User: A tryptophan stands out near the N-terminus of my target, a DUF4142 domain-containing protein from Hymenobacteraceae. How does this 65-residue minibinder meet it?

Target: MTNKWIFTLGVAGILCSSTGCATLGIGTDGAPTGTGTGTETQSTKQADQAFVTSAASSGQLEVRLSEVALQKAVTVETREFSRIMVNHHSKANSELQSLARQQGLAYSTTLRAEHQAIFDRVSKLTGAAFEKAYATEMEAVHQQDVTLFQGASQGNLNVSLRGYAIKTLPVLQGHLRLATQLKNVLTK

Starting binder: SEDERRIEYLAKALAELIRAHYIMGKDLELAARLEPALRELMANADRMPPEEVKRRLREMIREIQ

Predicted starting complex, target first:
Amino acid sequence: MTNKWIFTLGVAGILCSSTGCATLGIGTDGAPTGTGTGTETQSTKQADQAFVTSAASSGQLEVRLSEVALQKAVTVETREFSRIMVNHHSKANSELQSLARQQGLAYSTTLRAEHQAIFDRVSKLTGAAFEKAYATEMEAVHQQDVTLFQGASQGNLNVSLRGYAIKTLPVLQGHLRLATQLKNVLTK
Amino acid sequence: SEDERRIEYLAKALAELIRAHYIMGKDLELAARLEPALRELMANADRMPPEEVKRRLREMIREIQ
Repeated sequence: MTNKWIFTLGVAGILCSSTGCATLGIGTDGAPTGTGTGTETQSTKQADQAFVTSAASSGQLEVRLSEVALQKAVTVETREFSRIMVNHHSKANSELQSLARQQGLAYSTTLRAEHQAIFDRVSKLTGAAFEKAYATEMEAVHQQDVTLFQGASQGNLNVSLRGYAIKTLPVLQGHLRLATQLKNVLTK
Repeated sequence: SEDERRIEYLAKALAELIRAHYIMGKDLELAARLEPALRELMANADRMPPEEVKRRLREMIREIQ
């Protein structure tokens, strides 16, 4: 008897696959490739600041729009998704703010223009139109976040920000998978 | 079916929450308890009313958030 749900859960709920865990070596054997020299702290600081600015804006959009969704959702699926987004991204935002402060970097809760435009447009919708636009935009923003954090994980950021990106990336990838699935639930 | 797609979503949401706890090293005892509970629930889901499966999934999601 085949159970149609066994592949829905991926690796049967254990998400640290043997390949992933073994491959990581749990981060103990990589020579610090961050021994790059010749570039002054100034150029690294600029990359650090650019990452913080981008991640802060998307993180704020994700929280603010999901707070609207908690109030406007008409489906259980959208409401549960939005609650996950608020909980996870509020924590991630607070961690980023703390790291930025420790590194002497600016942290702002002001949305970039493109994020403000998304918020303004989507937050005015209601019902199914709201939920469909919300899921679509959350998928798009999480795809952008995954790209940003993939680059940051391998970039020339300071070690604290790179560690934050490495830790957060798999959580963002999970959010992206959920956003895609939410779109499928809402568009059928 | 509609119920199947919605159950699939909730099961994936719970799985992603459990994964996030393992990644973050947070509440590992809770994650370790809920992982087999999710697996057992889904193994029996075809023999349960869809609304009961959804209810159980929502309860576990709320517990781990």

Reply: That is the target's Trp5, and the binder's first two helices gather around it. Helix 1 also runs along the target's Leu178, while helix 3 lies near its Glu80 and Arg83. All structures and binding effects here are predicted by a model, not observed in experiments. Each variant is compared with the template, meaning the best design so far.

User: What does Ile61His do? In helix 3, the isoleucine only grazes the target's Glu80.

Reply: The variant is less likely to bind, by the model, so the template stays. Histidine grazes Glu80 too, leaving the contacts no help in explaining this. A polar ring may pack less well within the binder.

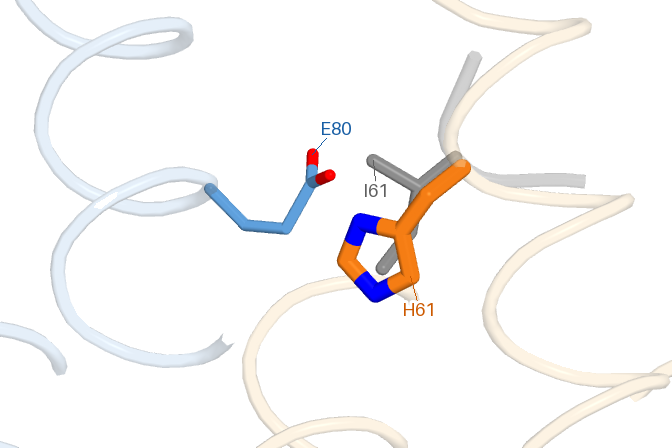
Ile61His near Glu80, with the old side chain in gray, the new one in orange and target residues in blue. In every panel, a dashed line is a polar contact in that particular model; the description keeps to bonds found in a majority of the models.

User: What about Ile23Tyr, where helix 1 rests on the target's Pro170?

Reply: It is predicted to be tolerated, with no advantage, and is not kept. Tyrosine also rests on Pro170, which seems to accept either an aliphatic or an aromatic partner.

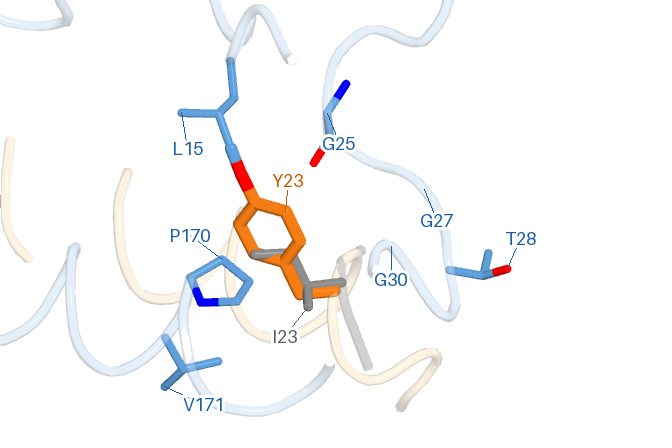
Ile23Tyr with target residues including Pro170 and Val171.

User: Leu17 in helix 1 touches the target's Ile84. How does Leu17Val fare?

Reply: This is a predicted gain, and the variant becomes the template. Valine keeps Ile84 and adds the target's His88. Its shorter side chain may let the helix settle more snugly there.

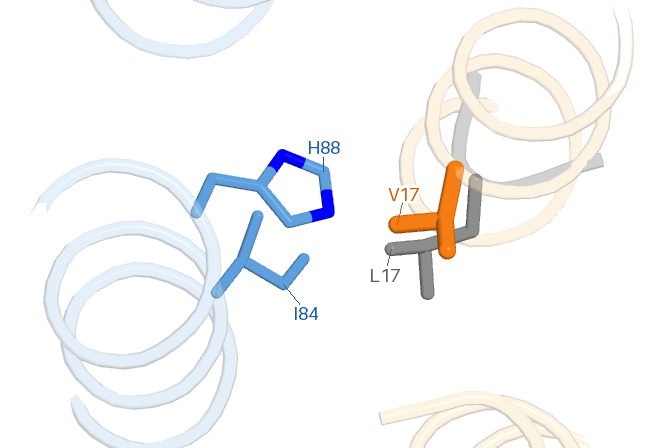
Leu17Val beside the target's Ile84 and His88.

User: And Tyr9Thr? This helix 1 tyrosine lies against the target's Glu77, Phe81, Leu178, Gln181, Leu182 and Val185.

Reply: The predicted loss is large, and tyrosine stays. The model cannot place the variant with confidence, so there are no new contacts to describe. Threonine is probably too small to cover this largely hydrophobic patch.

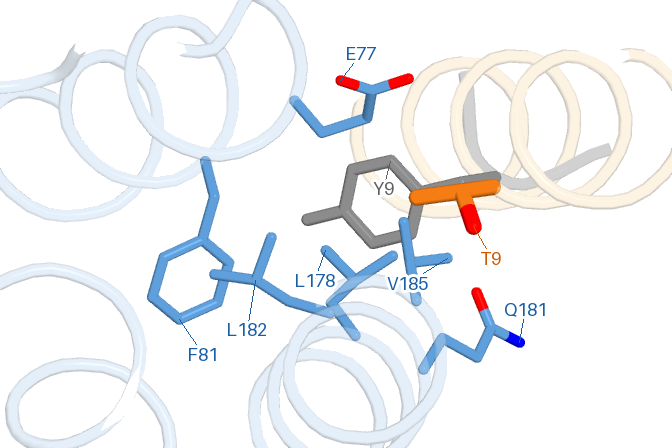
Tyr9Thr with the target's Glu77, Phe81, Leu178, Gln181, Leu182 and Val185.

User: In helix 2, Leu38 leans on the target's Leu9. What happens with Leu38Arg?

Reply: Predicted binding is about unchanged, and the template stands. Arginine leaves Leu9 and just brushes the target's Phe7, suggesting that the leucine pairing contributes little.

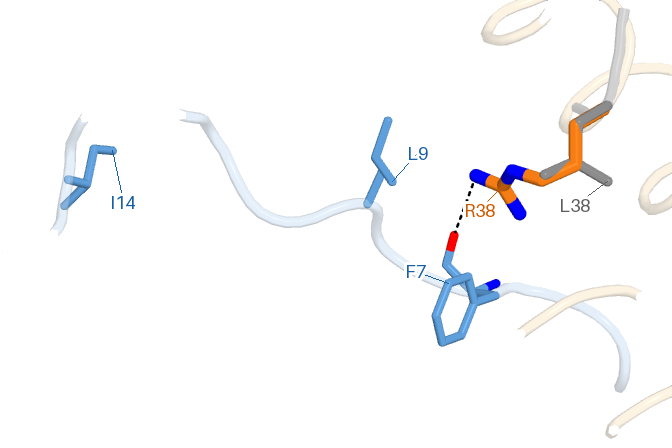
Leu38Arg near the target's Phe7, Leu9 and Ile14.

User: Arg6 in helix 1 forms a salt bridge with the target's Glu77 and touches its Val185. What comes of Arg6Ile?

Reply: The edit is predicted to be advantageous and joins Val17 in the template. Isoleucine sits against the target's Val76, while the binder's Arg5 takes over the Glu77 salt bridge and packs against Val185. The binder's Tyr9 leaves Val185 but hydrogen-bonds to the target's Leu178 backbone. The likely benefit is a new hydrophobic contact without sacrificing the charge pair.

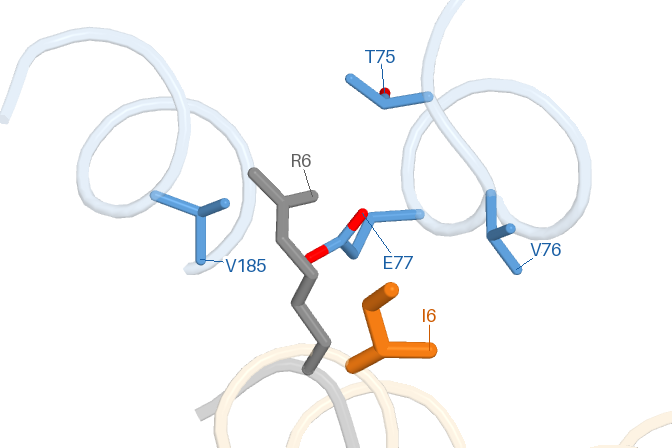
Arg6Ile with the target's Thr75, Val76, Glu77 and Val185.

User: How does Tyr9Thr do on this template, where the tyrosine has that hydrogen bond as well as its packing around the target's Phe81 and Leu182?

Reply: It is far less likely to bind, by the model, and is dropped. Again no reliable placement emerges. The binder's Ile6 apparently cannot compensate for the missing ring.

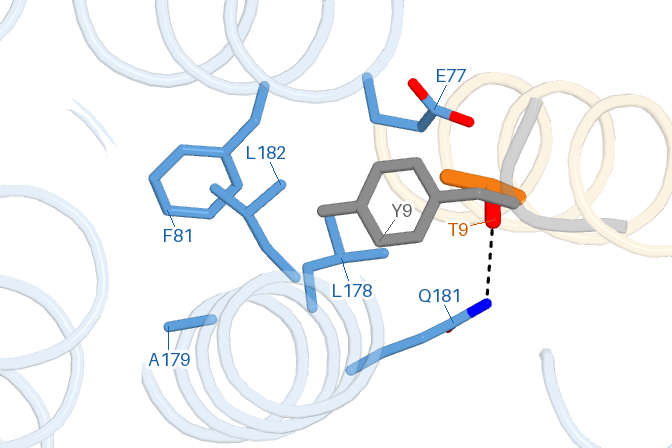
Tyr9Thr amid target residues including Phe81, Leu178 and Leu182.

User: What about Glu2Gln, at the start of helix 1? The glutamate has no lasting contact with the target.

Reply: The prediction is neutral, so Glu2 remains. Glutamine finds no steady partner either, and charge probably matters little this far from the surface.

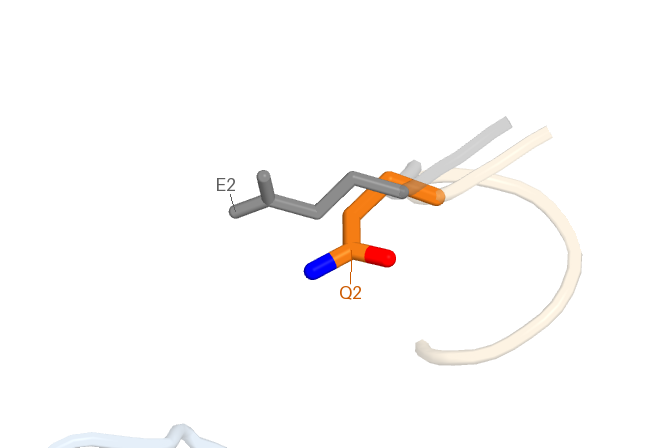
Glu2Gln, with no target residue close enough to be drawn.

User: The binder's C-terminal Gln65 lies against the target's Ile84 and Asn87. What does Gln65Leu do?

Reply: The variant is more likely to bind, by the model, and takes over as the template. Leucine retains both contacts and adds the target's Arg83. A nonpolar side chain plausibly suits Ile84 and the hydrocarbon stem of that arginine.

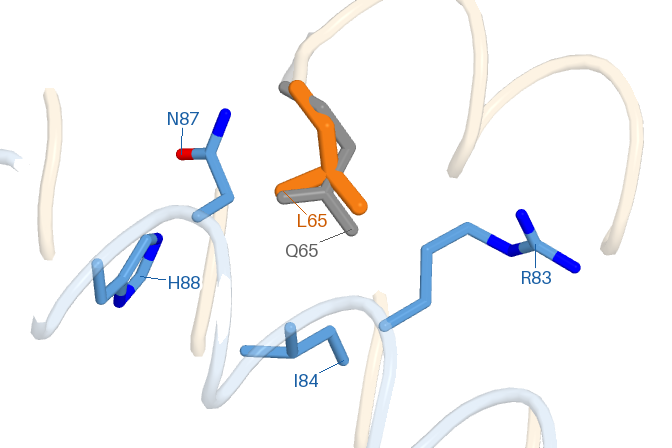
Gln65Leu with the target's Arg83, Ile84, Asn87 and His88.

User: And Glu4Leu? In helix 1, Glu4 forms a salt bridge with the target's Lys4 and touches its Trp5.

Reply: It brings neither a predicted gain nor a loss, and is not adopted. Leucine keeps the tryptophan contact without the salt bridge. That pair may be dispensable because the binder's Asp46 can also engage Lys4.

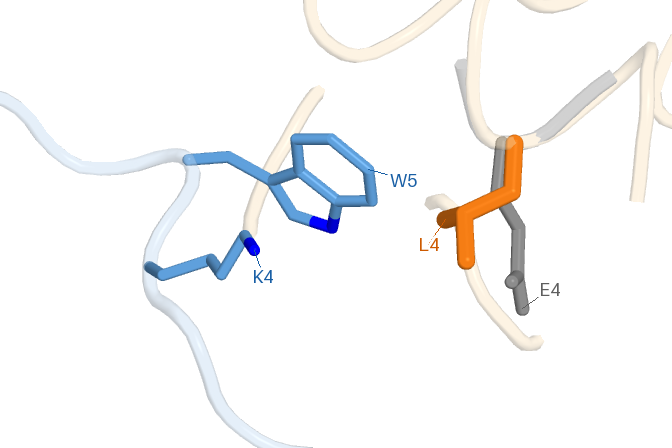
Glu4Leu beside the target's Lys4 and Trp5.

User: What happens with Leu65Tyr, at the terminal position touching the target's Arg83, Ile84 and Asn87?

Reply: It is predicted to be severely damaging, so leucine stays. Tyrosine keeps those neighbors and even hydrogen-bonds to the Ile84 backbone, so the contacts do not account for the result. The bulky, rigid ring may be awkward to accommodate.

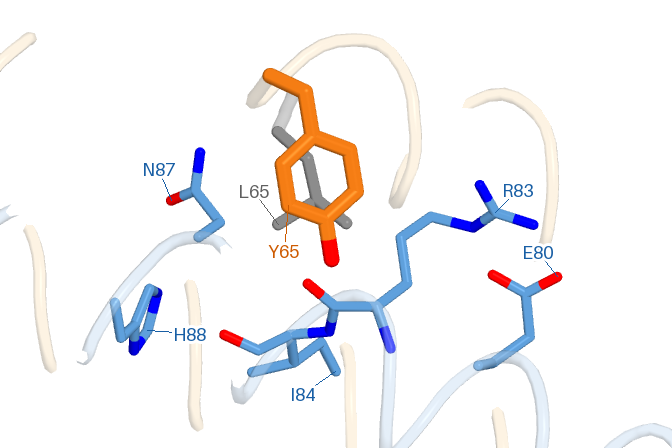
Leu65Tyr with target residues including Arg83, Ile84 and Asn87.

User: With Leu65 in place, what does Tyr9Thr do? Tyrosine still contacts the target's Glu77, Phe81, Leu178, Gln181 and Leu182.

Reply: A large predicted loss follows, and the template is unchanged. The binder shifts, with threonine touching Glu77 and hydrogen-bonding to Gln181 but missing Phe81 and both leucines. A polar contact seems a poor substitute for that hydrophobic packing.

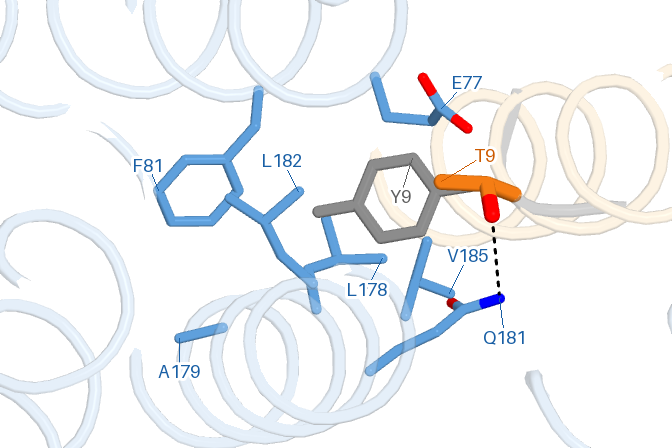
Tyr9Thr with target residues including Glu77, Phe81, Leu178 and Gln181.

User: Glu16 in helix 1 lies over the target's Gly174 and Leu178 and forms a salt bridge with its Arg177. How about Glu16Phe?

Reply: By the model, this variant is much less likely to bind, and it is set aside. The binder moves, placing phenylalanine against the target's Glu77, Leu178, Gln181 and Leu182, the patch the binder's Tyr9 occupies in the template. The binder's Arg5 and Ile6 also lose contacts. Removing the charge pair while adding a competing ring probably pulls the helix out of register.

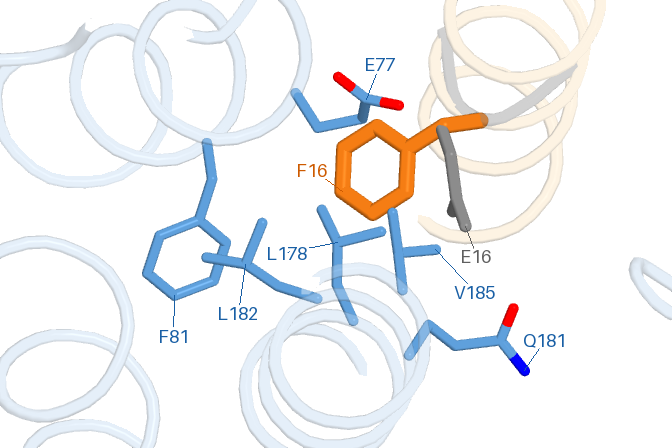
Glu16Phe, with the old binder laid onto the new pose, near target residues including Glu77, Leu178, Gln181 and Leu182.

User: What about Ala45Gly in helix 2, where alanine only skims the target's Trp5?

Reply: It is predicted to be tolerated, but does not replace the template. Glycine skims Trp5 too, so the methyl group seems to add little. The pose does shift, bringing the binder's Ile7 and Glu8 onto the target's Phe7, which shows that movement need not mean a predicted loss.

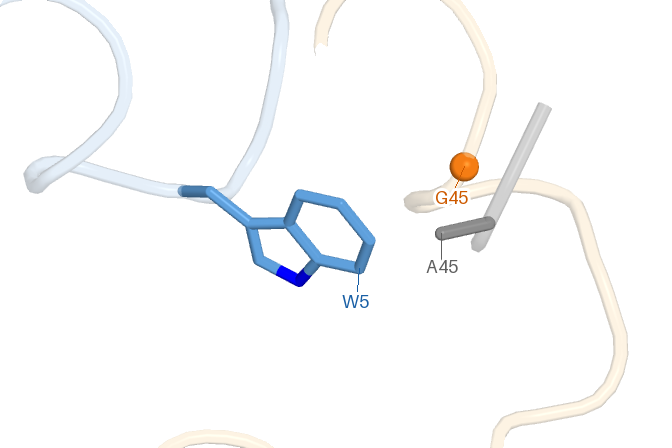
Ala45Gly beside the target's Trp5.

User: How does Leu65Val compare, given leucine's contacts with the target's Arg83, Ile84 and Asn87?

Reply: The two are about equally likely to bind, by the model, and leucine is retained. Valine touches Arg83 and Asn87 but not Ile84, so that contact appears optional. Alongside glutamine and tyrosine, this suggests a preference for modest aliphatic side chains.

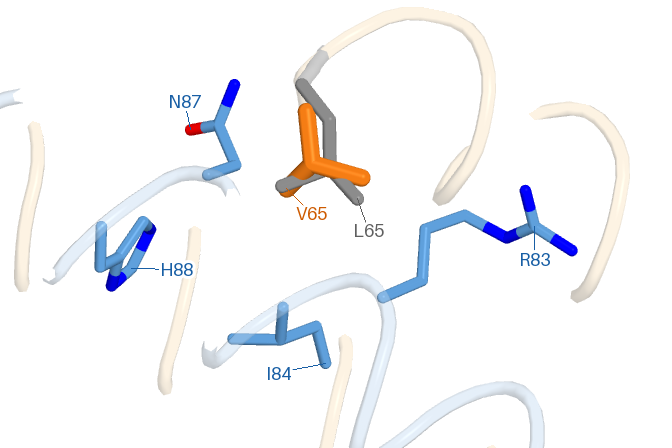
Leu65Val with the target's Arg83, Ile84, Asn87 and His88.

User: Late in helix 1, Met24 rests on the target's Lys167 and Val171. What does Met24Glu do?

Reply: The edit is predicted to be highly damaging, and methionine stays. The binder changes position, and glutamate ends up against the target's Leu169, Pro170 and Gln173, hydrogen-bonding to the glutamine. Although Lys167 offers an opposite charge, this spot probably needs nonpolar packing against Val171 and the lysine's stem.

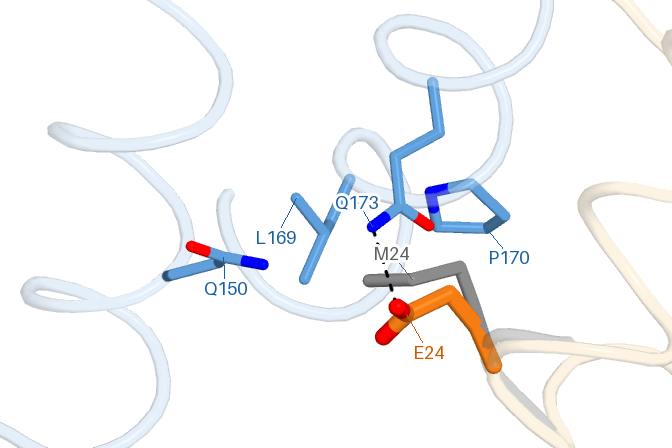
Met24Glu, with the old binder laid onto the new pose, near the target's Gln150, Leu169, Pro170 and Gln173.

User: Ala13, in the middle of helix 1, touches the target's Leu178. What about Ala13Leu?

Reply: The model predicts essentially no change, so alanine remains. Leucine keeps Leu178 and reaches the target's Glu80, Phe81 and Ile84, while the binder's Arg58 stops packing against Glu80. There seems to be room here, but filling it earns no predicted gain.

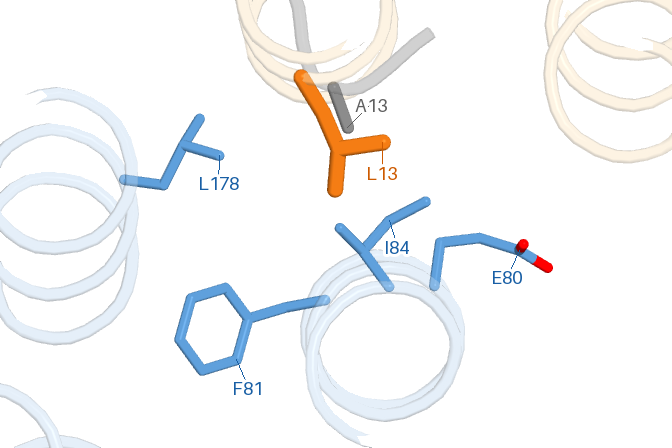
Ala13Leu among the target's Glu80, Phe81, Ile84 and Leu178.

User: And Arg19Met? This helix 1 arginine sits near a like charge, the target's Arg177.

Reply: The predicted effect is neutral, and the edit is not carried forward. Methionine makes only glancing contact with the target's Val11 and Arg177. Any repulsion between the arginines is probably weak, perhaps screened by solvent.

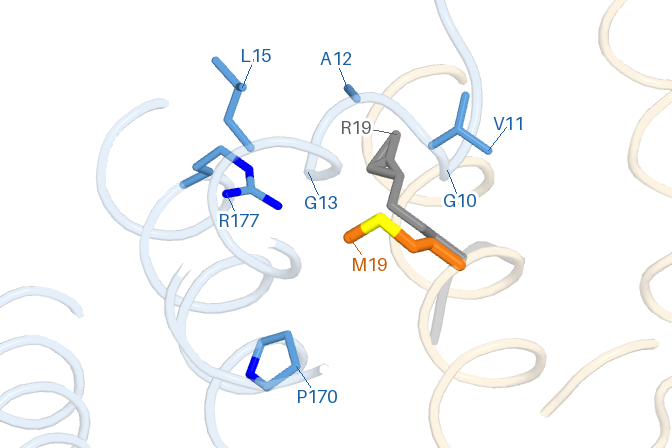
Arg19Met with target residues including Val11, Pro170 and Arg177.

User: Which design comes out best overall?

Reply: The template carrying Arg6Ile, Leu17Val and Gln65Leu. By the model, it is far more likely to bind than the starting design, and its interface is predicted with confidence.

Final binder: SEDERIIEYLAKALAEVIRAHYIMGKDLELAARLEPALRELMANADRMPPEEVKRRLREMIREIL

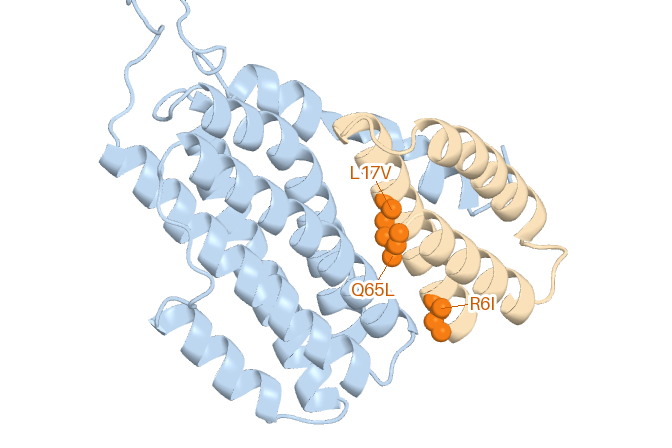
The whole final complex, with the target in pale blue, the binder in pale orange and the side chains that differ from the start as orange spheres.

User: So what does this target want from a binder?

Reply: The predictions favor an interface carried by binder helix 1. Its Tyr9 covers the target's Phe81, Leu178 and Leu182, its acidic Glu16 pairs with the target's Arg177, and its nonpolar Met24 rests on the target's Val171.

They also favor modest aliphatic side chains along the target's helix from Val76 to His88: isoleucine at binder position 6, with Arg5 alongside to pair with the target's Glu77, valine at 17, and leucine or valine at 65. Binder positions 2, 4, 13, 19, 23, 38 and 45 accept the edits tried without a predicted gain.

The choices to avoid, by the model, are threonine at binder position 9, phenylalanine at 16, glutamate at 24, tyrosine at 65 and, less severely, histidine at 61.